# Fitting a nanobody to a carboxymuconolactone decarboxylase family protein

A surface that mixes oily and polar groups poses a chemical problem: a binder must cover the former without stripping water from the latter and leaving them unpaired. The site studied here, on a carboxymuconolactone decarboxylase family protein from Pseudomonadota, was such a surface, with aromatic rings lying among amides and charged side chains. All structures and outcomes below came from computational prediction, and none from a binding experiment.

Target sequence: MTIAEDNWNLIKKFTNLTLEDIEKQFVQIFPDLANKIIDDIYGSAYRRKHISMKTRHLITIGIISAMGGCENQLQFQLKAALSLGITPEEIREAFIQVAVFAGNARAINSATIFHSILTEEKINND

Starting nanobody: QVQLQESGGGLVQAGGSLRLSCAASGSVSVSNFAGWYRQAPGKQREFVAISLVNNNLYAGSVKGRFTISRDNAKNTVYLQMNSLEPEDTAVYYCNVSNPFGGYWGQGTQVTVSA

Modelled complex:
């Protein structure tokens, strides 16, 4: 499998995964689905410019939080958000939107996952 | 069966140093988001350090004393712990996550004596 260079340059903003890691962990599970996911996200949606990448990623966090049942994806995308420079406060604001529009239970579940990633209120020390 | 294996724990006097290692098996890569967590008896597991794409984050209680690093060639993530205090006594767990799930080690005991 070959990942287009432009897609690869975008993927690297979200994860430390090497091309070899993606091949071993993602593509070997289901190559056609892996290609589709990479093309849909990094070849299409995340290349659109009408909103910033950070804004788009906060929307993604809100959607998968509201859906529930995507806990593995949520924990990964929360770490990716931190890597993009989205602050914990901005992430918590996405959970506020989830609480209001999708329900408190979804918001609490998502906040609990985020708390498990960052369990200290002074984690952003610099 | 075990995809992450911690090592390097032990007994050390206050002020001492330890380096923890977390070796990943071939299907799991430390190039993912890798982190260290700890759990003292009777307490909830707490965040220690996480390696992100362009930065690392540390719990306030360990910042300046602990350093997370990784060696992709050895598929290993490390936690260098300096100026250890009795309050650092805990079982230390490594965690590696990708979009399909997270992996946890079985933990290594660190005991810091006065």
């Amino acid at each position: 499998m070959t990942i287009a260079e432009d897609n690869w340059n975008l993927i690297k903003k979200f994860t430390n995964l090497t091309l070899e890691d993606i091949e071993k962990q993602f593509v070997q599970i289901f190559p056609d689905l892996a290609n589709k996911i990479i093309d849909d996200i990094y070849g299409s949606a995340y290349r659109r410019k009408h909103i910033s990448m950070k804004t788009r990623h906060l929307i993604t966090i809100g959607i998968i939080s509201a859906m529930g049942g995507c806990e593995n994806q949520l924990q990964f995308q929360l770490k990716a958000a931190l890597s993009l420079g989205i602050t914990p406060e901005e992430i918590r604001e996405a959970f506020i939107q989830v609480a209001v529009f999708a329900g408190n239970a979804r918001a609490i579940n998502s906040a609990t996952i985020f708390h498990s990633i960052l369990t200290e209120e002074k984690i952003n020390n610099d | 069966q075990v995809q992450l294996q911690e090592s390097g724990g032990g007994l050390v006097q206050a002020g001492g140093s330890l380096r923890l290692s977390c070796a990943a098996s071939g299907s799991v890569s430390v190039s993912n988001f890798a982190g260290w967590y700890r759990q003292a008896p009777g307490k909830q597991r707490e965040f220690v350090a996480i390696s992100l794409v362009n930065n690392n984050l540390y719990a306030g209680s360990v910042k300046g004393r602990f350093t997370i690093s990784r060696d992709n060639a050895k598929n290993t993530v490390y936690l260098q712990m300096n100026s250890l205090e009795p309050e650092d006594t805990a079982v230390y767990y490594c965690n590696v996550s990708n979009p399909f799930g997270g992996y946890w080690g079985q933990g290594t005991q660190v005991t810091v004596s006065a």

Residues are numbered sequentially along each chain, without an antibody numbering scheme. The nanobody met the target through its three binding loops (CDR1, CDR2 and CDR3) and part of its framework. At each step, a script changed the reference, meaning the best design so far, and the variant was compared with it. Every change is to the binder.

## CDR1 and the surface around target F76

Step 1 made N32S/F33W in CDR1. Binder N32 had rested against target L17, and F33 against target F76, K79 and A80. The variant scored far below the reference, and the model could not place it on the target with confidence. Tryptophan may have been too bulky, although the shortened side chain at position 32 could also have contributed.

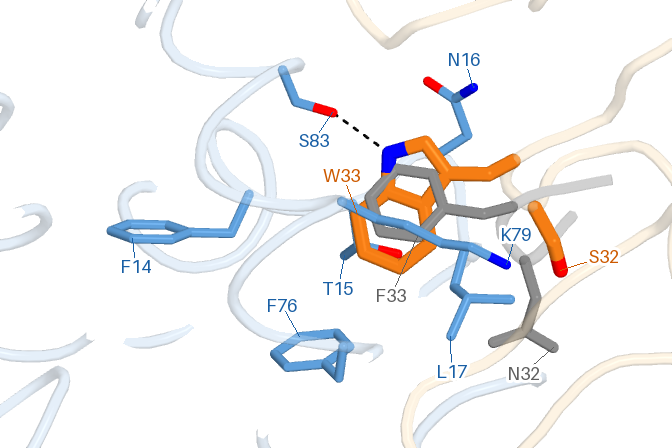
N32S/F33W near target L17, F76 and K79, with old side chains in gray, new ones in orange and target residues in blue. Throughout, dashed lines are the polar contacts of just the one model drawn; the text goes by what most predictions agree on, which may be fewer bonds.

Step 2, F33G/G102S, removed the same ring and added a side chain at CDR3 position 102, which had only grazed target Q75. The predicted effect was strongly negative, and no reliable complex emerged. Glycine would leave the surface under F33 uncovered, a plausible cost that could not be separated from that of G102S.

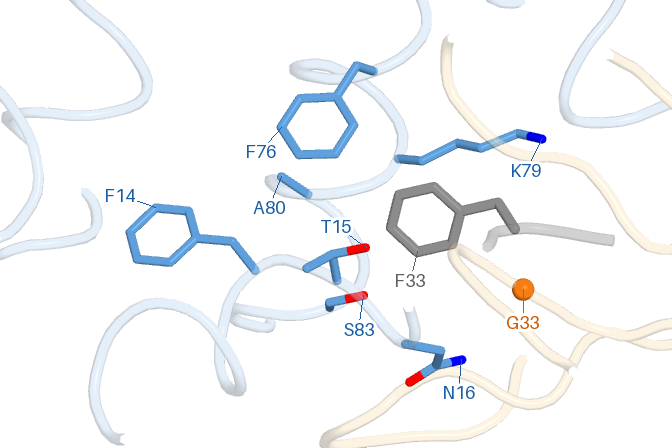
F33G beside target F76, K79 and A80.

## CDR3 and CDR2 on either side of target K79

Step 3 made S97Q/P99L in CDR3. Binder S97 had formed hydrogen bonds to target Q75 and K79, while P99 lay against target F76 and bonded through its backbone to Q73. The pair was predicted to strengthen binding and became the reference.

Q97 kept the bond to K79 and, in place of the bond to Q75, lay along Q75, F76 and K79. L99 retained the proline's contacts, reached target F26 and added a backbone hydrogen bond to Q25. Elsewhere, binder N32 gained hydrogen bonds to target T15 and N16, while binder R70 left N16. The longer side chains probably filled the interface better, with leucine suiting the aromatic rings, but neither change was tested alone.

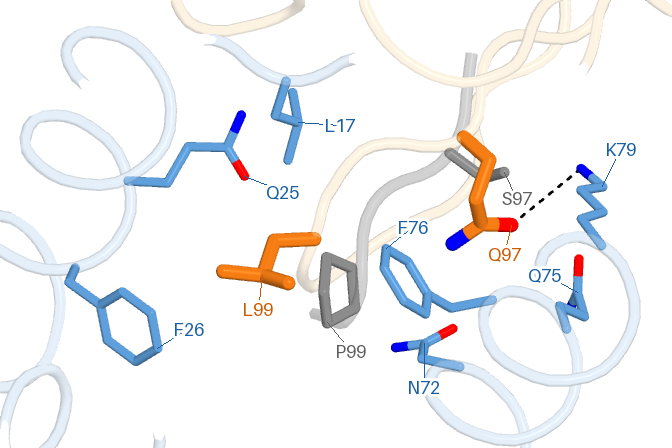
S97Q/P99L among target Q25, F26, Q75, F76 and K79.

Step 4 introduced L52F/A59F in CDR2. Binder L52 had nestled against target K79, L82 and S83, with a backbone hydrogen bond to N16, whereas A59 scarcely reached target E120. The variant was far inferior by the score, and its placement was uncertain. Either new ring might have crowded its surroundings.

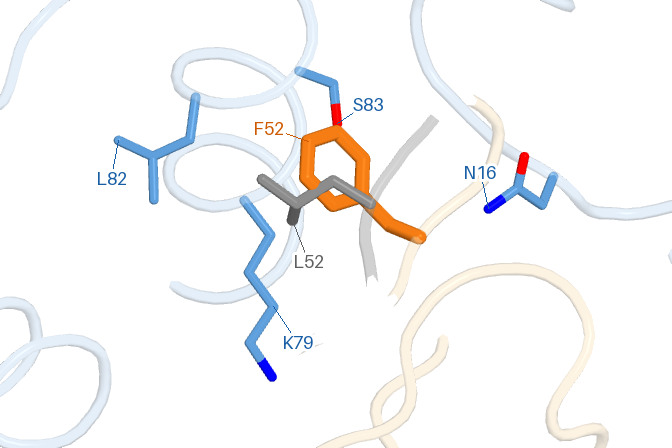
L52F, laid onto the earlier design's pose, with target N16, K79, L82 and S83.

In step 5, N95Q/L99D lengthened the CDR3 amide that bonded to target K79 and replaced the leucine lying against target F26 and F76. This was predicted to weaken binding greatly, and the model settled on no dependable arrangement. A carboxylate is costly to bury against aromatic rings, and glutamine may also have overshot the lysine.

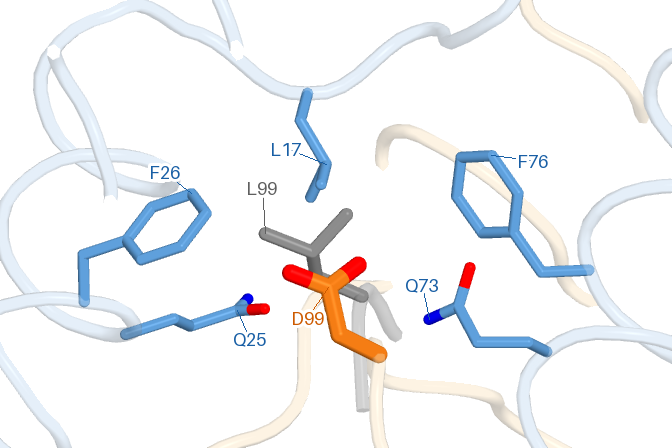
L99D, superimposed on the earlier design's pose, near target Q25, F26 and F76.

Step 6, L52H/L99N, exchanged two binder leucines, one on target K79, L82 and S83 and the other on target F26 and F76. It scored far below the reference, with no trustworthy binding geometry. Both replacements put polar groups where hydrocarbon had been. Together with step 5, this suggested that position 99 needed a nonpolar side chain rather than merely an uncharged one.

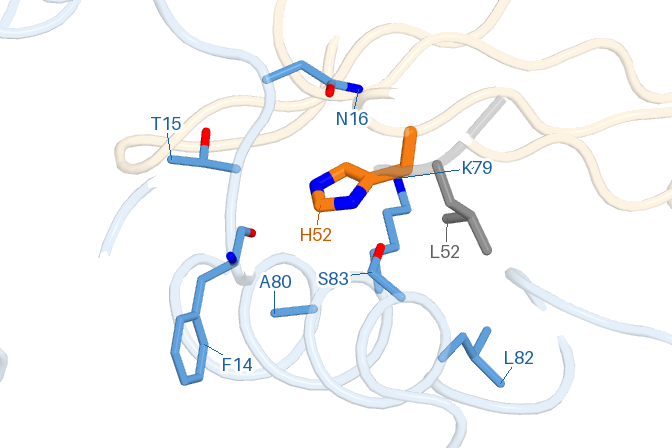
L52H, placed on the earlier design's pose, beside target K79, L82 and S83.

## The tip of CDR3

Step 7 combined A59H/F100V. Binder A59 had made only glancing contact with target E120, while F100 covered target Q25, F26 and I29 and bonded through its backbone to N72. The predicted effect was large and negative.

V100 kept only the backbone bond, and H59 pressed against E120. Binder F47 lost its hydrogen bond to target T119, L57 left target I123, and I50 shifted from target K79 to I117, while binder R70 returned to target N16. The histidine may have disturbed the fit along the target's C-terminal stretch, or valine may have been too small for the loop tip.

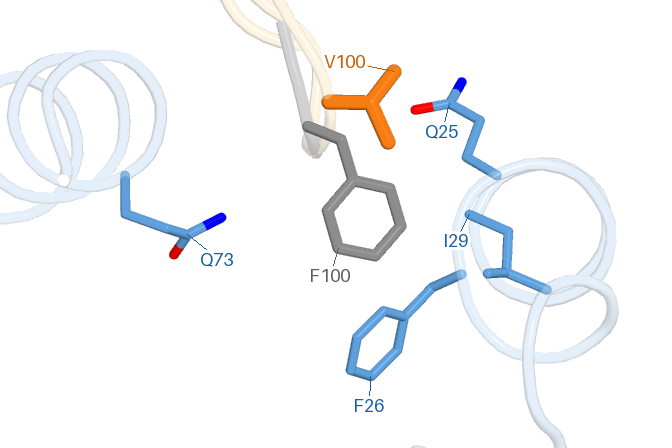
F100V next to target Q25, F26 and I29.

Step 8, N98L/F100M, replaced the same ring along with binder N98, which had touched target Q25 and formed a hydrogen bond to it. The variant was superior by the score, and both changes were carried forward.

L98 lay against Q25 without the hydrogen bond, M100 kept only the backbone bond to target N72, and binder K63 lost a contact with target N124. These losses did not explain the improvement. They did suggest that losing the ring's contacts was not, by itself, enough to account for step 7.

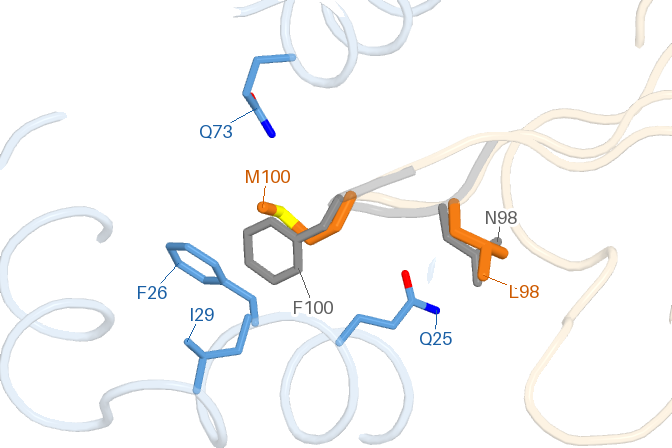
N98L/F100M with target Q25, F26 and I29.

## Across the three loops

Step 9 made L52S/N56Q in CDR2. Binder L52 still sat against target K79, L82 and S83, and N56 had no persistent partner. Binding was predicted to weaken sharply, and the complex could not be modelled with confidence. Since position 56 had contributed no steady contact, the loss of leucine's nonpolar bulk was the likelier cause.

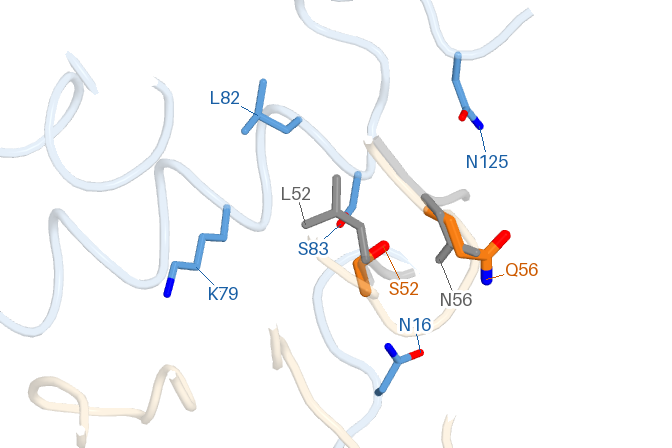
L52S/N56Q, laid onto the earlier design's pose, near target K79, L82, S83 and N125.

Step 10, L52F/L98E, changed that leucine again, together with the CDR3 leucine resting on target Q25. The result was far inferior by the score and had no well-defined position on the target. L52F had now accompanied a large drop with different partners, hinting at a site that wanted leucine's shape as well as its oiliness. The new charge at position 98 remained another possible cause.

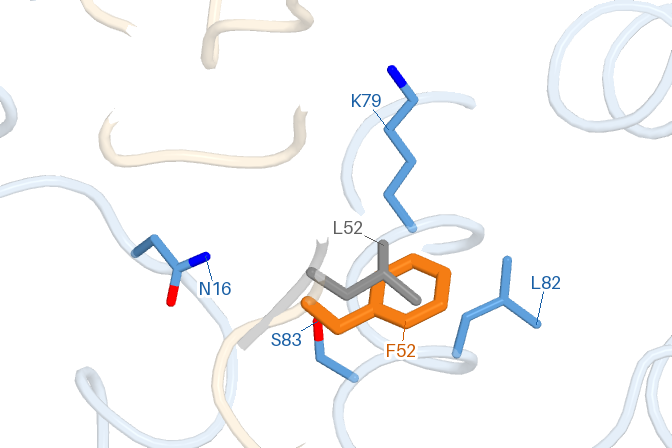
L52F among target N16, K79, L82 and S83.

In step 11, F33M/G101I replaced the CDR1 ring on target F76 and K79, and a CDR3 glycine that just brushed target N72. The variant scored far below the reference, leaving its contacts uncertain. Methionine may have been a poor substitute for a flat, rigid ring, and branched isoleucine may have strained the loop.

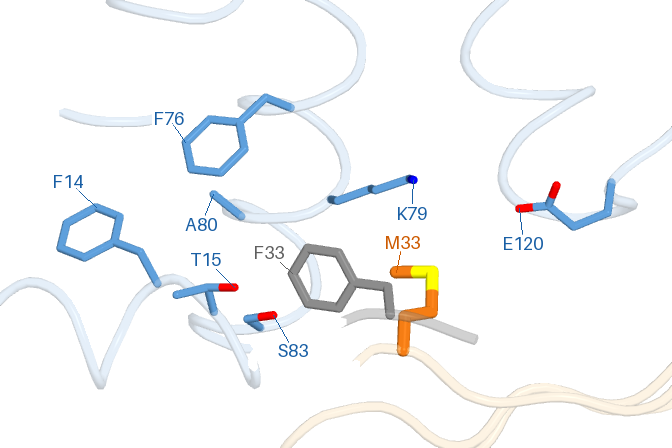
F33M beside target F76, K79 and A80.

Step 12 made S29M/G101P at two binder positions on the fringe of the site, in light contact with target D21 and N72 respectively. The predicted effect was strongly negative, with no credible docked structure. Such sparse contacts offered little explanation. Glycine can adopt backbone angles unfavorable to both proline and isoleucine, so loop shape may have linked this result to step 11.

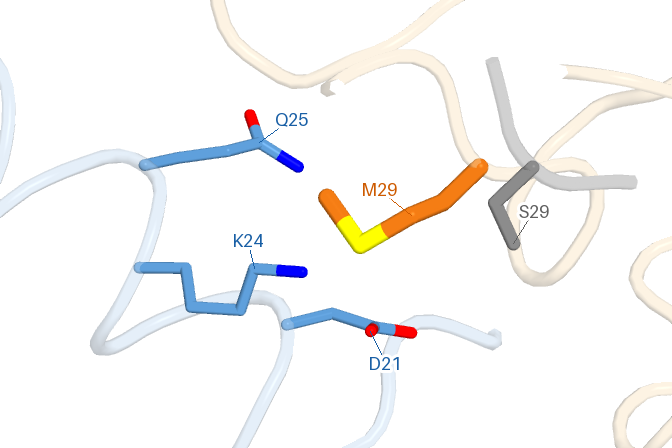
S29M near target D21, K24 and Q25.

Step 13, F33M/Q97E, altered two binder residues that both touched target F76 and K79, with Q97 also forming a hydrogen bond to the lysine. It was predicted to weaken binding severely, and no convincing arrangement was found. Glutamate might in principle have paired with K79, but any such benefit was evidently outweighed, perhaps by burying the charge or by losing the ring.

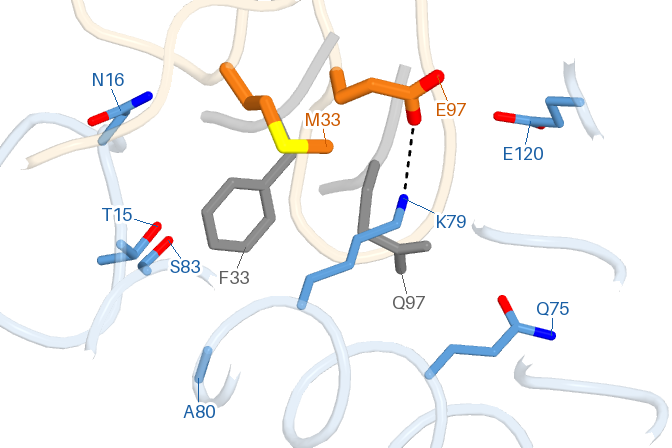
F33M/Q97E around target Q75, K79 and A80.

Step 14 made N32G/L57I. Binder N32 had bonded to target T15 and N16 and leaned on L17, while L57, in CDR2, touched target L82 and I123. The variant scored about level with the reference and was not carried forward.

G32 only skimmed N16 and L17, and I57 kept I123 alone. Binder I50 and L52 lost contact with target K79, and Q97 lost its hydrogen bond to it. However, binder S29 and S31 gained hydrogen bonds to target D21 and L17 respectively, and I50 met target I117. These gains may have offset the losses.

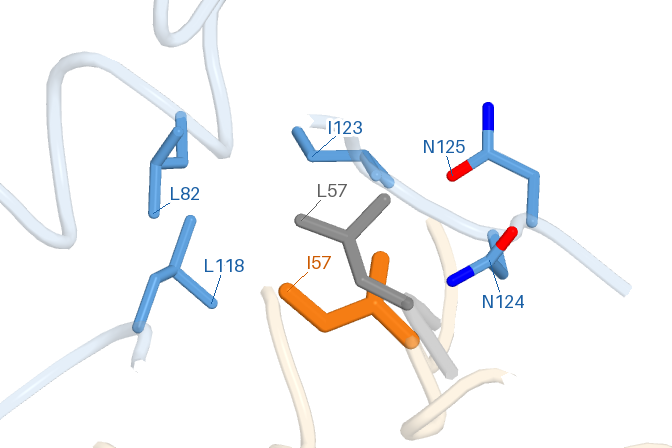
L57I near target L82, L118 and I123.

## CDR2 and the helix end at target L82 and S83

Step 15 introduced N55R/N56H. Binder N55 had barely reached target L82 and S83, and N56 had no lasting contact. The pair was predicted to strengthen binding and became the reference.

R55 lay against S83 and formed hydrogen bonds to the backbone of L82 and to target N125, while H56 still had no regular partner. Arginine is long and rich in hydrogen bond donors, which suits the exposed carbonyls at the end of a helix. It was the likelier source of the gain, although no variant isolated it.

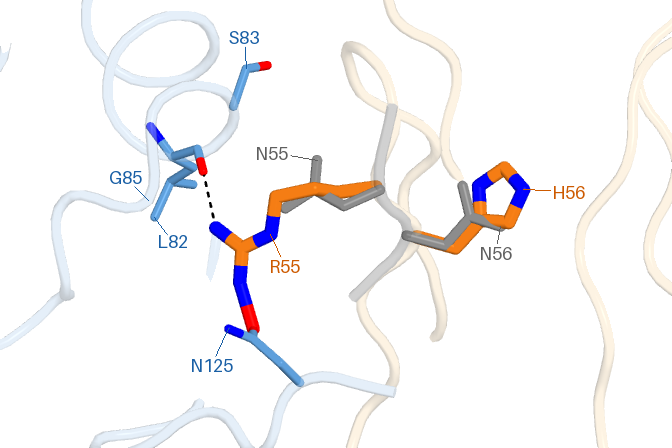
N55R/N56H with target L82, S83, G85 and N125.

Step 16, I50V/R55G, shortened the CDR2 isoleucine that touched target K79 and removed the arginine bridging target L82, S83 and N125. The variant was far inferior by the score.

Neither new residue held a steady contact. Binder L52 also left target K79, Q97 lost its bond to that lysine, and L57 left target I123. New contacts from binder S29, F47 and N54, to target D21, T119 and S83 respectively, apparently did not compensate. Both the missing bridge and the thinner cover over K79 may have mattered.

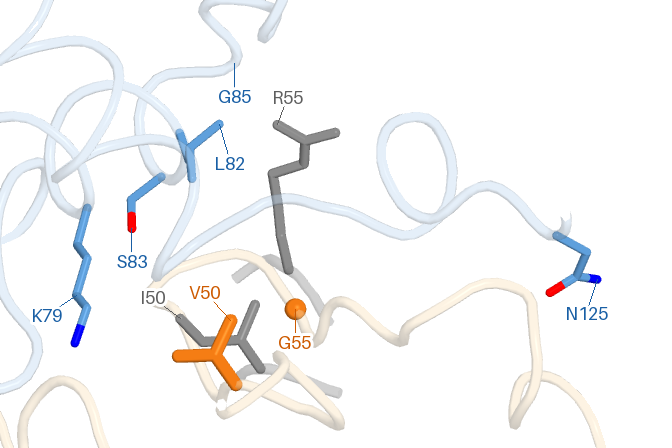
I50V/R55G near target K79, L82, S83 and N125.

Step 17 made L52D/R55L, replacing the binder leucine on target K79, L82 and S83 and the arginine bonded to target L82 and N125. It scored far below the reference and could not be positioned reliably. Despite the nearby lysine, aspartate probably suited this site poorly, and a leucine side chain could not supply arginine's hydrogen bonds.

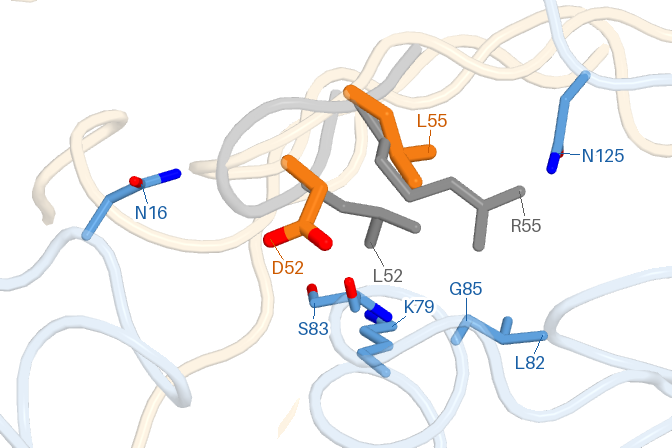
L52D/R55L, overlaid on the earlier design's pose, with target K79, L82, S83 and N125.

## What the target wants from a binder

The best design was that of step 15, carrying N55R/N56H/S97Q/N98L/P99L/F100M. It scored far above the starting nanobody, and its interface was predicted with confidence.

Final nanobody: QVQLQESGGGLVQAGGSLRLSCAASGSVSVSNFAGWYRQAPGKQREFVAISLVNRHLYAGSVKGRFTISRDNAKNTVYLQMNSLEPEDTAVYYCNVQLLMGGYWGQGTQVTVSA

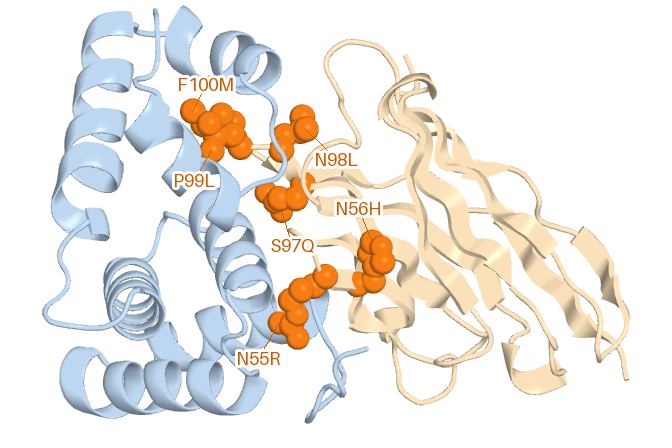
The final complex, with the target in pale blue, the binder in pale orange and side chains that differ from the start as orange spheres.

The predictions favored a close-fitting nonpolar center: binder F33 against target F76 and K79, L52 against target K79, L82 and S83, and L99 against target F26 and F76. Target K79 was both covered, with help from binder I50, and hydrogen bonded by the neutral amides of binder N95 and Q97. At the edge, the model favored a long hydrogen bond donor at binder position 55, and leucine and methionine at 98 and 100. Framework residues Y37 and F47 held target I117 to T119 throughout the accepted designs, while binder N32 appeared replaceable.

Designs fared much worse when they replaced F33 or L52 with larger, smaller or more polar residues, put polar groups at 99 or acids at 97 and 98, enlarged A59, or gave up G101. Because all changes came in pairs, these preferences remain inferences, best supported at positions 33 and 52, where several different pairings pointed the same way.